# Minibinder variants against a Maribacter DUF4174 protein

The target was a DUF4174 domain-containing protein from Maribacter.

Target sequence: MKRTIPLAIILLFLYTQKMYSQNLSDYTWKNRILILTDTDSERSSSKRAFDLVNSQLNSWQERDVVVLFLFNKNLTTISQERINYEREFPEKFNGYILIGKDGGIKLKETYPLIPKKVFDLIDGMPMRQAEMRANNDQ

Starting binder sequence: DRFIRVYRRFLRTPETDLAERQRLVDELERLANSGDAPDADDEREFQKMARHRRRELEEAQARARAAQ

This is the structural model for those sequences.
Amino acid sequence: MKRTIPLAIILLFLYTQKMYSQNLSDYTWKNRILILTDTDSERSSSKRAFDLVNSQLNSWQERDVVVLFLFNKNLTTISQERINYEREFPEKFNGYILIGKDGGIKLKETYPLIPKKVFDLIDGMPMRQAEMRANNDQ
Amino acid sequence: DRFIRVYRRFLRTPETDLAERQRLVDELERLANSGDAPDADDEREFQKMARHRRRELEEAQARARAAQ
């Protein structure tokens, strides 16, 4: 006896998986977000910025920062997974945007990425100070 | 602070472990409303964080009941 899965059932399964696609709001009160933007298809600016992020990866991870990429209104993860969003971002902007854990834009700067500037900004936030206090409550 | 440590534990808890998530959300709400926060700004943020996770938990519980 052979069991076959009809194409319609396979397509329905794939469709229902897309109904749980990732949303920008899924990061609220979980992660800070660094958005790396590009204005052209070569995406060289975000690639250079991401290399700099990776050179200090532990520092970004300590601050719960997730990196997302914005090009031509498409917001994606490093794995190129699409992130749905409803807020507006500046058009034709070539720089980086920091979103706090509350979902608010905290920084918008043109390239080059300056990690120390971003770290200092984050470390001055009340939520980050609460996090650092919790790290010290051994 | 204890609120942040419990919050991190919630985030590390699998979304399918509803019983543990329920226990942790209950504790988050207790801590956020017990006057233990260092100041009023932290208290307000902790309360927002707890409400966000309660809402998330309630949605997951509703989905689980519908699948029974």

All structures and binding effects here were predicted by computation, and none was measured.

## Step 1: Arg8Leu

Arg8, in the binder's first helix, donated a hydrogen bond to the target's Asn135. Once Arg8Leu was introduced, the predicted interaction weakened sharply, and the binder could no longer be placed reliably. A leucine side chain cannot make that bond, which probably contributed to the loss.

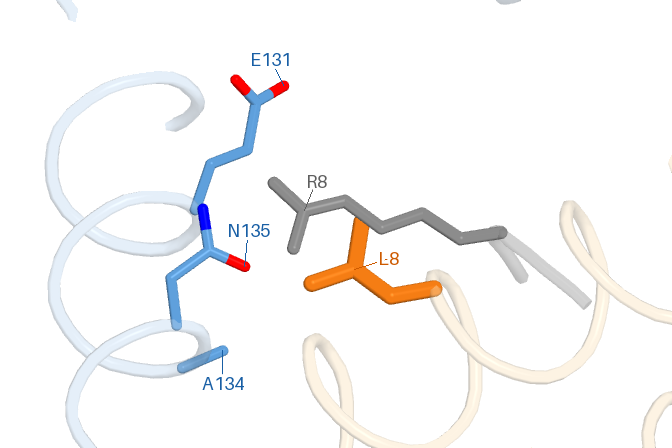
Arg8Leu, with the old side chain in gray, the new one in orange, and target residues Glu131, Ala134 and Asn135 in blue. Only one of the repeated predictions is pictured each time, with dashes for its possible hydrogen bonds; the description keeps to bonds found in a majority of the models.

## Step 2: Asp1Glu/Tyr7Ile

Binder Asp1 formed a salt bridge with target Arg133, near the like-charged Asp137, while binder Tyr7 lay against target Trp29 and hydrogen-bonded to its backbone. As long as Asp1Glu/Tyr7Ile was included, the binder was predicted to fall far short of the starting design. No dependable pose emerged. Losing the tyrosine's ring and hydroxyl was a plausible cause, but the two mutations were not separated.

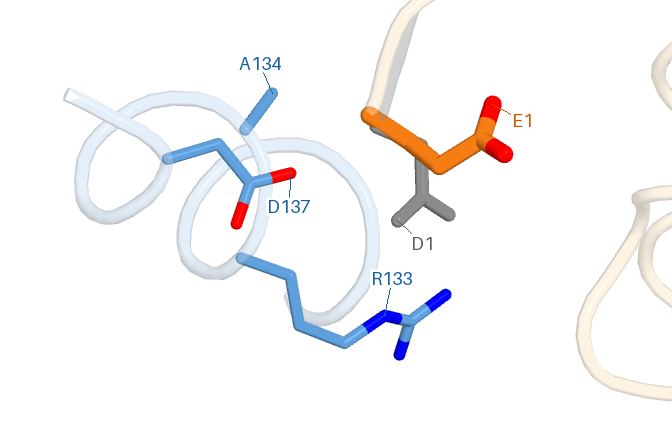
Asp1Glu, superimposed on the earlier design's pose, beside target Arg133, Ala134 and Asp137.

## Step 3: Phe46Tyr

Phe46, in the binder's third helix, only grazed target Ala130. Relative to the starting design, Phe46Tyr left the predicted association essentially unaltered and was not kept. The tyrosine brushed target Ala130 and Arg133, and binder Arg5 settled against target Asp137. In this pose the hydroxyl seemed to be accommodated without adding much.

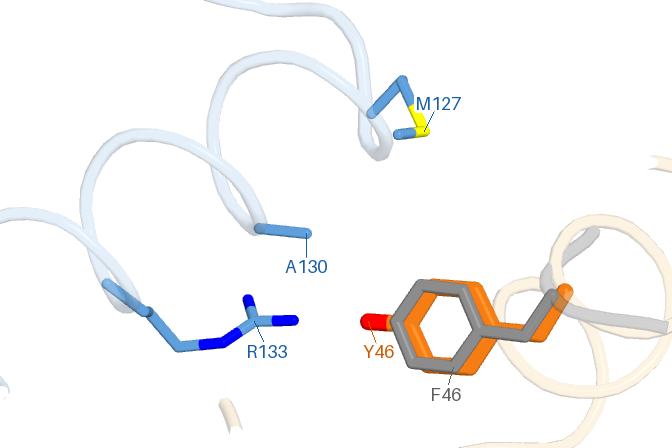
Phe46Tyr with target Met127, Ala130 and Arg133.

## Step 4: Met49Leu

Met49, in binder helix 3, rested on the target's Trp29 and Met127. Once Met49Leu was introduced, the modelled interaction became far weaker, with no trustworthy placement of the binder. Both side chains are hydrophobic, so shape was the likelier problem: branched leucine may have fitted poorly where flexible methionine could adapt.

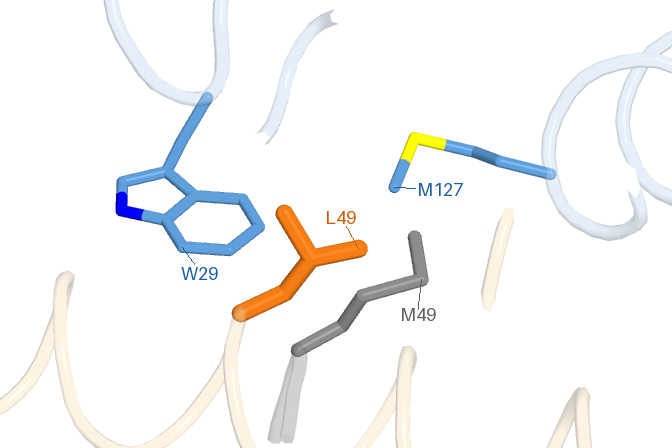
Met49Leu with target Trp29 and Met127.

## Step 5: Asp1Leu

This mutation removed the binder's N-terminal aspartate, the salt-bridge partner of target Arg133. With Asp1Leu included, the binder was expected to underperform the starting design. Its position on the target became uncertain, suggesting that this version of the interface relied on the charge pair.

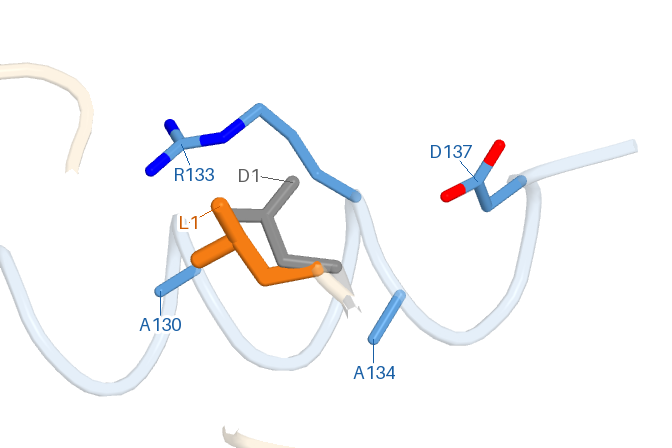
Asp1Leu with target Ala130, Arg133, Ala134 and Asp137.

## Step 6: Phe46Ala/Met49Leu

Binder Phe46 lightly touched target Ala130, and binder Met49 lay against target Trp29 and Met127. Relative to the starting design, Phe46Ala/Met49Leu greatly weakened the predicted association and left no reliable pose. Met49Leu had been very damaging alone, and trimming the nearby phenylalanine did not rescue it.

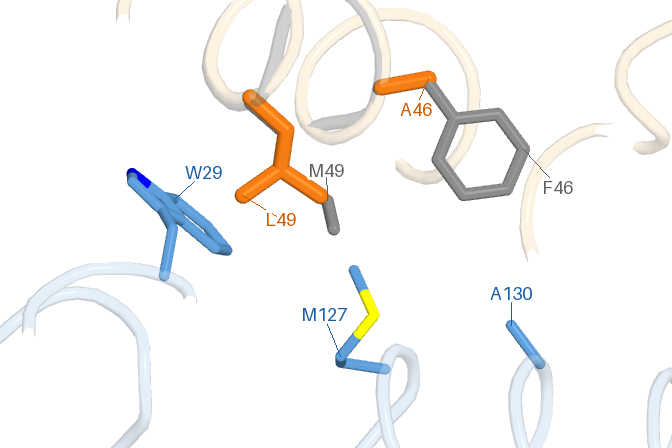
Phe46Ala/Met49Leu, superimposed on the earlier design's pose, with target Trp29, Met127 and Ala130.

## Step 7: Asp42Thr

Asp42, in binder helix 3, also formed a salt bridge with target Arg133. Once Asp42Thr was introduced, the predicted interaction strengthened, making this the best design so far. The threonine gave up the bridge and merely skimmed target Pro126, so the contacts did not explain the gain. A neutral side chain may have been less costly to shield from water here.

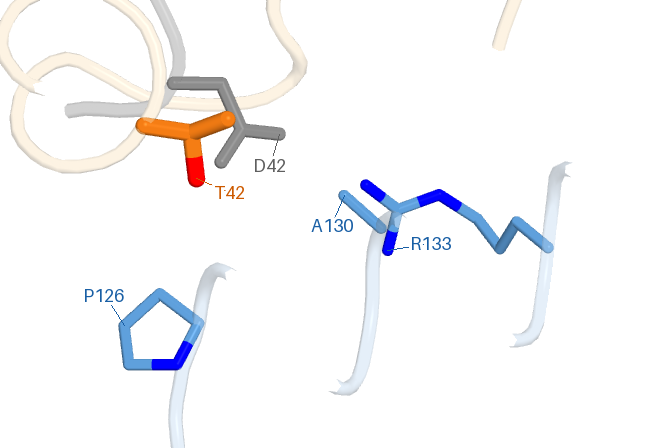
Asp42Thr with target Pro126, Ala130 and Arg133.

## Step 8: Glu45Tyr

In the binder now carrying Thr42, Glu45 of helix 3 leaned on target Trp29 and Met127. As long as Glu45Tyr was included, predicted binding tracked the best design so far closely, and glutamate stayed. The tyrosine kept both contacts and reached target Pro126, but the extra aromatic surface apparently brought no net benefit.

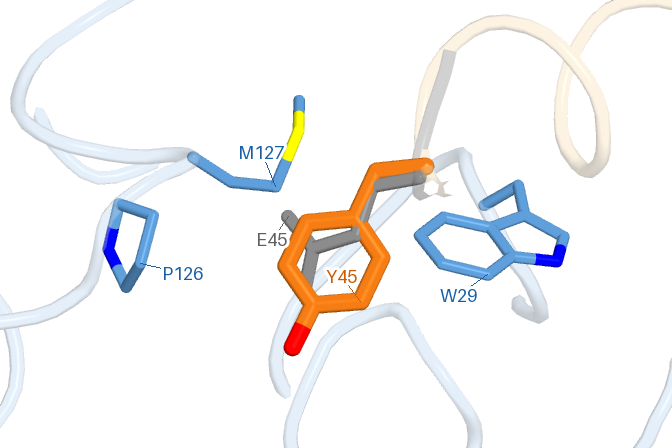
Glu45Tyr with target Trp29, Pro126 and Met127.

## Step 9: Gln22Glu/Arg53Lys

Gln22, in binder helix 2, had no persistent target contact, while Arg53, in helix 3, hydrogen-bonded to the backbone of target Thr28. Relative to the best design so far, Gln22Glu/Arg53Lys strengthened the predicted association, and both mutations were carried forward.

Lys53 bonded to the backbones of target Thr28 and Trp29 and lay against the tryptophan. Binder Tyr7 gained a hydrogen bond to target Lys101, binder Asp41 met target Pro126, and binder Glu45 approached the target's like-charged Asp102. Packing was lost between Tyr7 and target Trp29, and between binder Glu45 and Met49 and target Met127. The lysine's backbone bonds offered the more direct explanation, although neither mutation was tried alone.

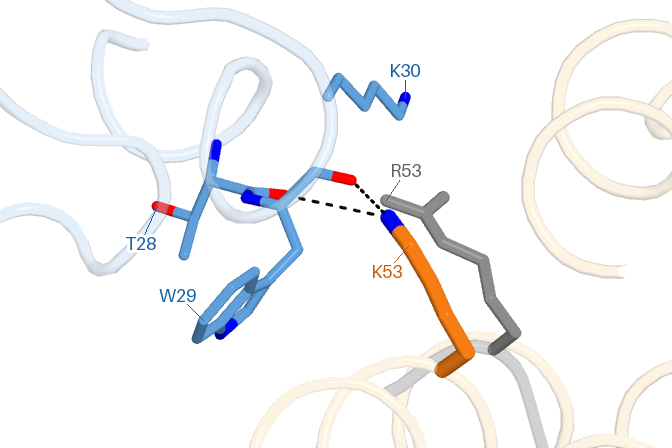
Arg53Lys with target Thr28, Trp29 and Lys30.

## Step 10: Asp1Leu

Binder Asp1 still paired with target Arg133 and now lay against target Asp137, despite their like charges. Once Asp1Leu was introduced, the predicted interaction persisted almost unaltered, and the mutation was not kept. Leucine rested on target Ala130, with a backbone hydrogen bond to Asp137. Unlike in step 5, the salt bridge seemed dispensable, perhaps because the interface was better supported elsewhere.

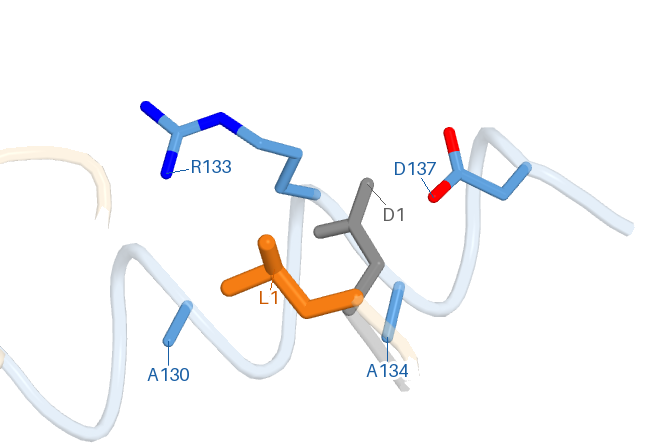
Asp1Leu beside target Ala130, Arg133, Ala134 and Asp137.

## Step 11: Asp1Asn/Asp41Tyr

Two binder aspartates changed together: Asp1, paired with target Arg133, and Asp41 of helix 3, resting on target Pro126. With Asp1Asn/Asp41Tyr included, the binder was predicted to trail the best design so far by a wide margin. It had no well-defined pose. Position 1 had just tolerated losing its charge, so suspicion fell on the bulky tyrosine, though its effect was not isolated.

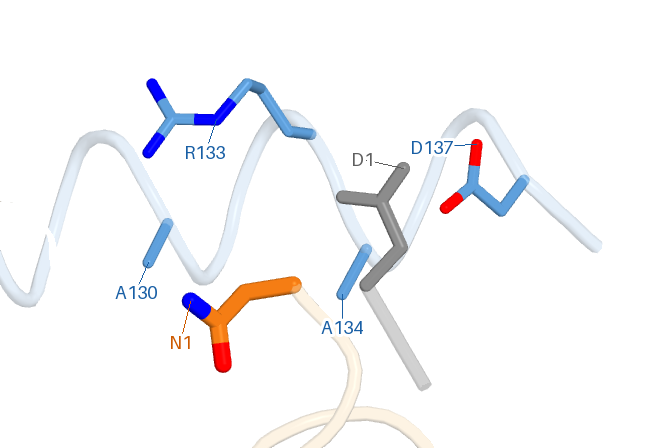
Asp1Asn with target Ala130, Arg133, Ala134 and Asp137.

## Step 12: Phe46Tyr

By now binder Phe46 was seated against target Met127 and Ala130. Relative to the best design so far, Phe46Tyr greatly weakened the computed association. The tyrosine kept both contacts, but binder Tyr7 lost its bond to target Lys101 and binder Asp41 left target Pro126. Meanwhile, binder Tyr7 and Met49 regained their packing with target Trp29 and Met127, respectively. The hydroxyl tolerated in step 3 may have disturbed this closer fit.

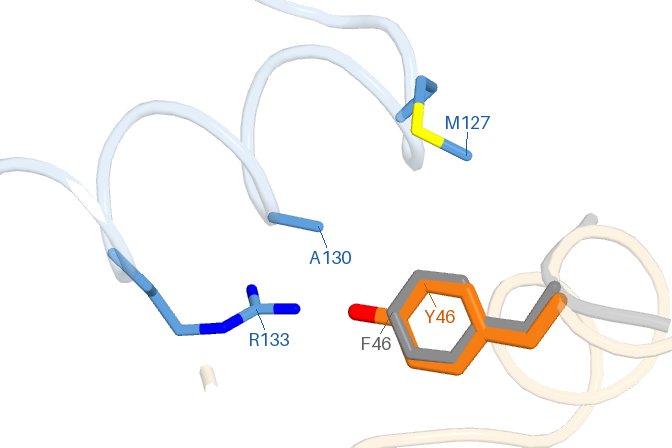
Phe46Tyr beside target Met127, Ala130 and Arg133.

## Step 13: Met49Ala

Binder Met49 now contacted only Trp29 on the target. Once Met49Ala was introduced, the predicted interaction strengthened, and this became the best design so far. Alanine still reached Trp29, although binder Tyr7 lost its bond to target Lys101. A methyl group may have let the helix sit comfortably against the tryptophan where branched leucine, in the earlier background, could not.

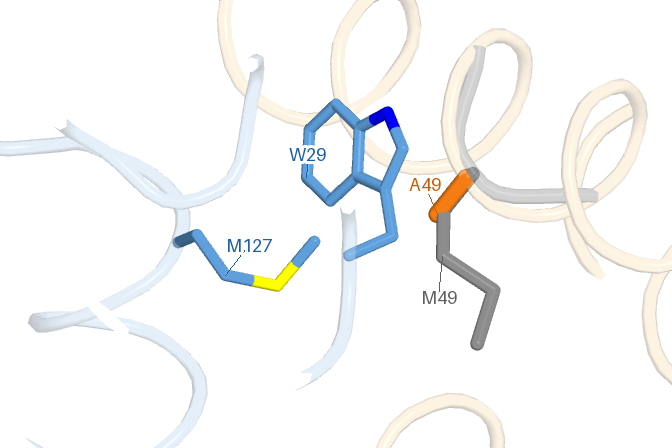
Met49Ala with target Trp29 and Met127.

## Step 14: Arg8Thr/Asp41Lys

Binder Arg8 hydrogen-bonded to target Asn135, and binder Asp41 lay on target Pro126. As long as Arg8Thr/Asp41Lys was included, the binder was expected to underperform the best design so far. Lys41 preserved the proline contact, whereas Thr8 found no lasting partner. Together with step 1, this pointed to the loss of arginine's long reach, though the charge reversal at position 41 could have contributed.

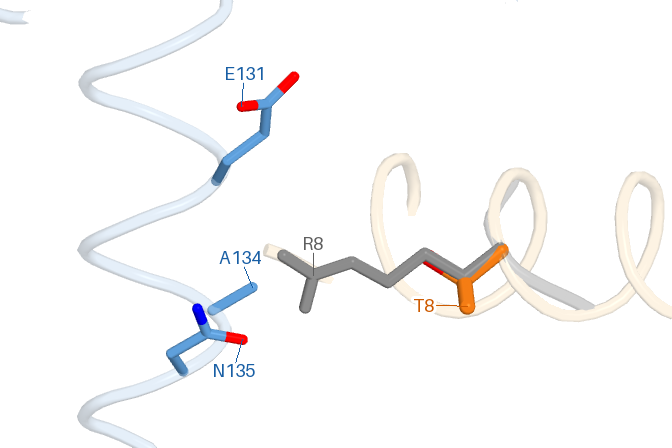
Arg8Thr with target Glu131, Ala134 and Asn135.

## Step 15: Asp1Gly/Asp41Glu

Binder Asp1 bridged to target Arg133 and touched Ala134, while binder Asp41 met target Pro126. Relative to the best design so far, Asp1Gly/Asp41Glu made little difference to the predicted association and was not retained. Gly1 only brushed target Ala134 and Asp137, Glu41 stayed on the proline, and binder Leu11 settled against target Lys30. The terminal salt bridge again appeared optional.

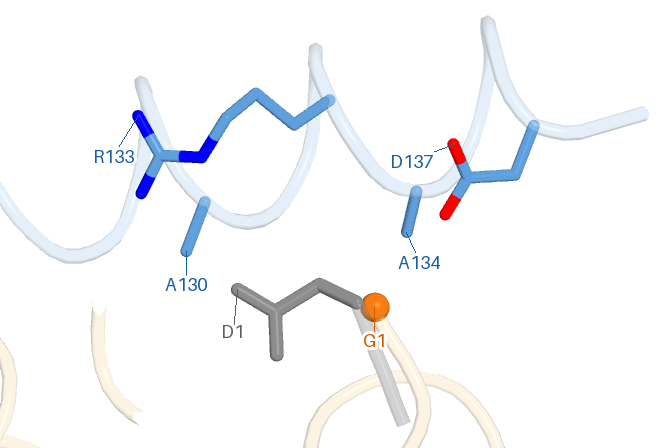
Asp1Gly with target Ala130, Arg133, Ala134 and Asp137.

## Step 16: Ile4Lys/Leu11Ile

In binder helix 1, Ile4 nestled against Ala130, Glu131 and Ala134 of the target helix, while Leu11 skimmed target Trp29 and Lys30. Once Ile4Lys/Leu11Ile was introduced, the predicted interaction weakened severely, and no pose was convincing. Putting a charge against the two alanines was the likelier cause, but a cost from beta-branched Ile11 could not be excluded.

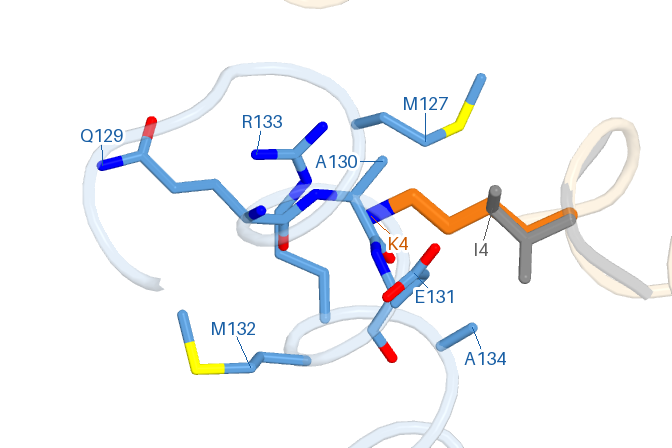
Ile4Lys, superimposed on the earlier design's pose, with target residues including Met127, Ala130, Glu131 and Ala134.

## Step 17: Arg5Asn

Arg5, in binder helix 1, had begun in a salt bridge with target Asp137 but now hardly reached it. With Arg5Asn included, predicted binding stayed close to that of the best design so far, and arginine was retained. Asn5 grazed target Ala134, and binder Pro38 came against target Arg133. There was probably little left to lose at position 5.

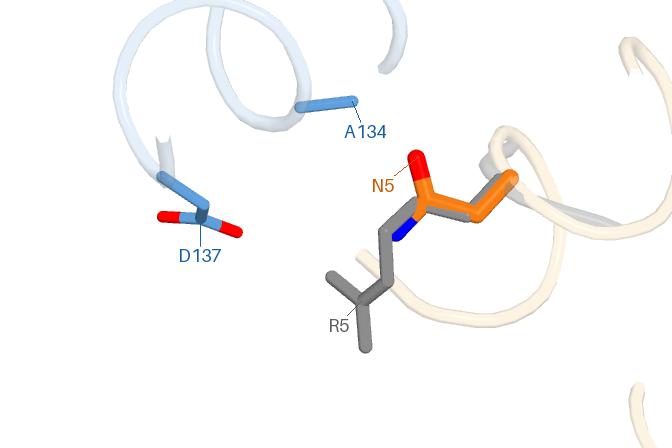
Arg5Asn with target Ala134 and Asp137.

## Step 18: Glu45Asp

Binder Glu45 lay against target Trp29 and Pro126, near the negative charge of target Asp102. Relative to the best design so far, Glu45Asp did not appreciably alter the modelled association and was set aside. The shorter side chain kept Trp29 but withdrew from Pro126 and Asp102, so lost packing and reduced repulsion may have cancelled.

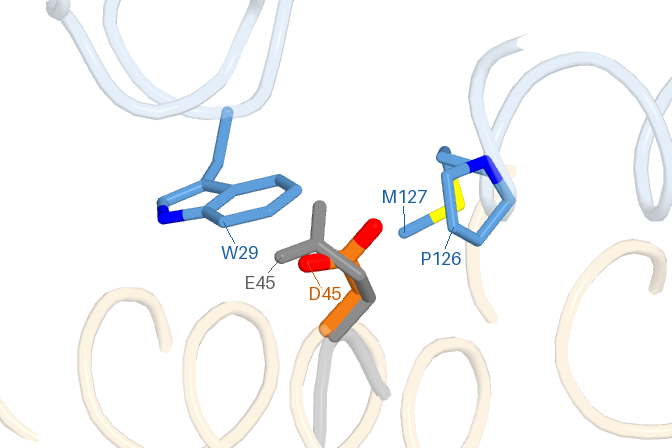
Glu45Asp with target Trp29, Pro126 and Met127.

## Step 19: Glu45Gln

This mutation neutralized the same binder glutamate, which touched target Trp29 and Pro126, without shortening it. Once Glu45Gln was introduced, the predicted interaction remained much the same, and the mutation was not kept. Glutamine retained Trp29 and removed the like-charge pairing with target Asp102, but lost Pro126, while binder Lys53 lost its bond to target Thr28. Small gains and losses may again have balanced.

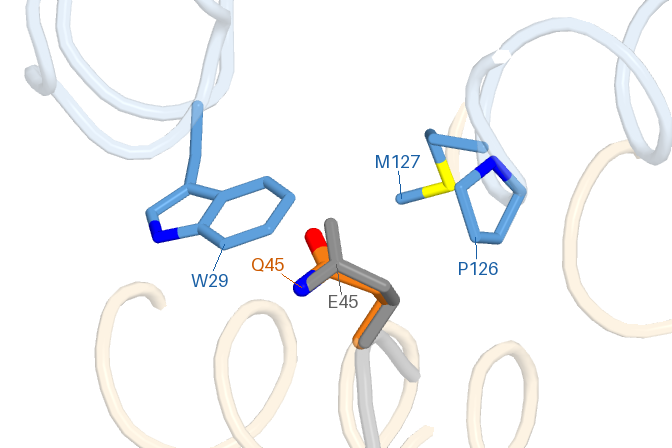
Glu45Gln with target Trp29, Pro126 and Met127.

## The best design and what the target favored

The best design overall carried Gln22Glu/Asp42Thr/Met49Ala/Arg53Lys and was predicted to bind far better than the start, with a confidently modelled interface.

Final binder sequence: DRFIRVYRRFLRTPETDLAERERLVDELERLANSGDAPDADTEREFQKAARHKRRELEEAQARARAAQ

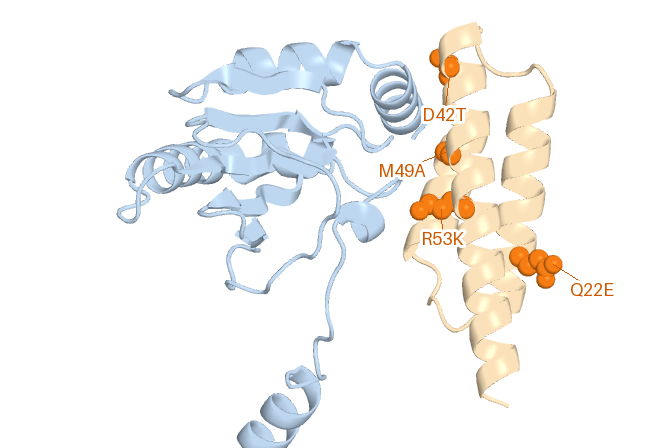
The final complex, with the target in pale blue, the binder in pale orange, and side chains differing from the start as orange spheres.

The predictions favored a binder that engaged both the target loop around Trp29 and the helical surface from Pro126 to Asn135. At the loop, binder Glu45, Lys48, Ala49, His52 and Lys53 gathered around the tryptophan, while binder Tyr7 and Lys53 hydrogen-bonded to the target backbone. Small alanine was preferred at position 49. Tyrosine at 7 and lysine at 53 appeared to be suitable donors, although both positions changed only alongside another.

On the target's helical surface, the predictions favored hydrophobic binder residues, Ile4 against Ala130 and Ala134 and Phe46 against Met127 and Ala130, with a long donor, Arg8, reaching Asn135. Neutral threonine at binder position 42 outranked a salt-bridging aspartate. Binder positions 5 and 45 were permissive, as was position 1 to leucine or glycine in the later designs.

The predictions argued against leucine at binder position 49, shortening Arg8, and tyrosine at 46 once that ring was closely seated. Paired mutations also cast doubt on isoleucine at 7, a charge at 4 and a bulky ring at 41. Tolerance depended on the rest of the binder, so a mutation predicted to be harmless in one design could be costly in another.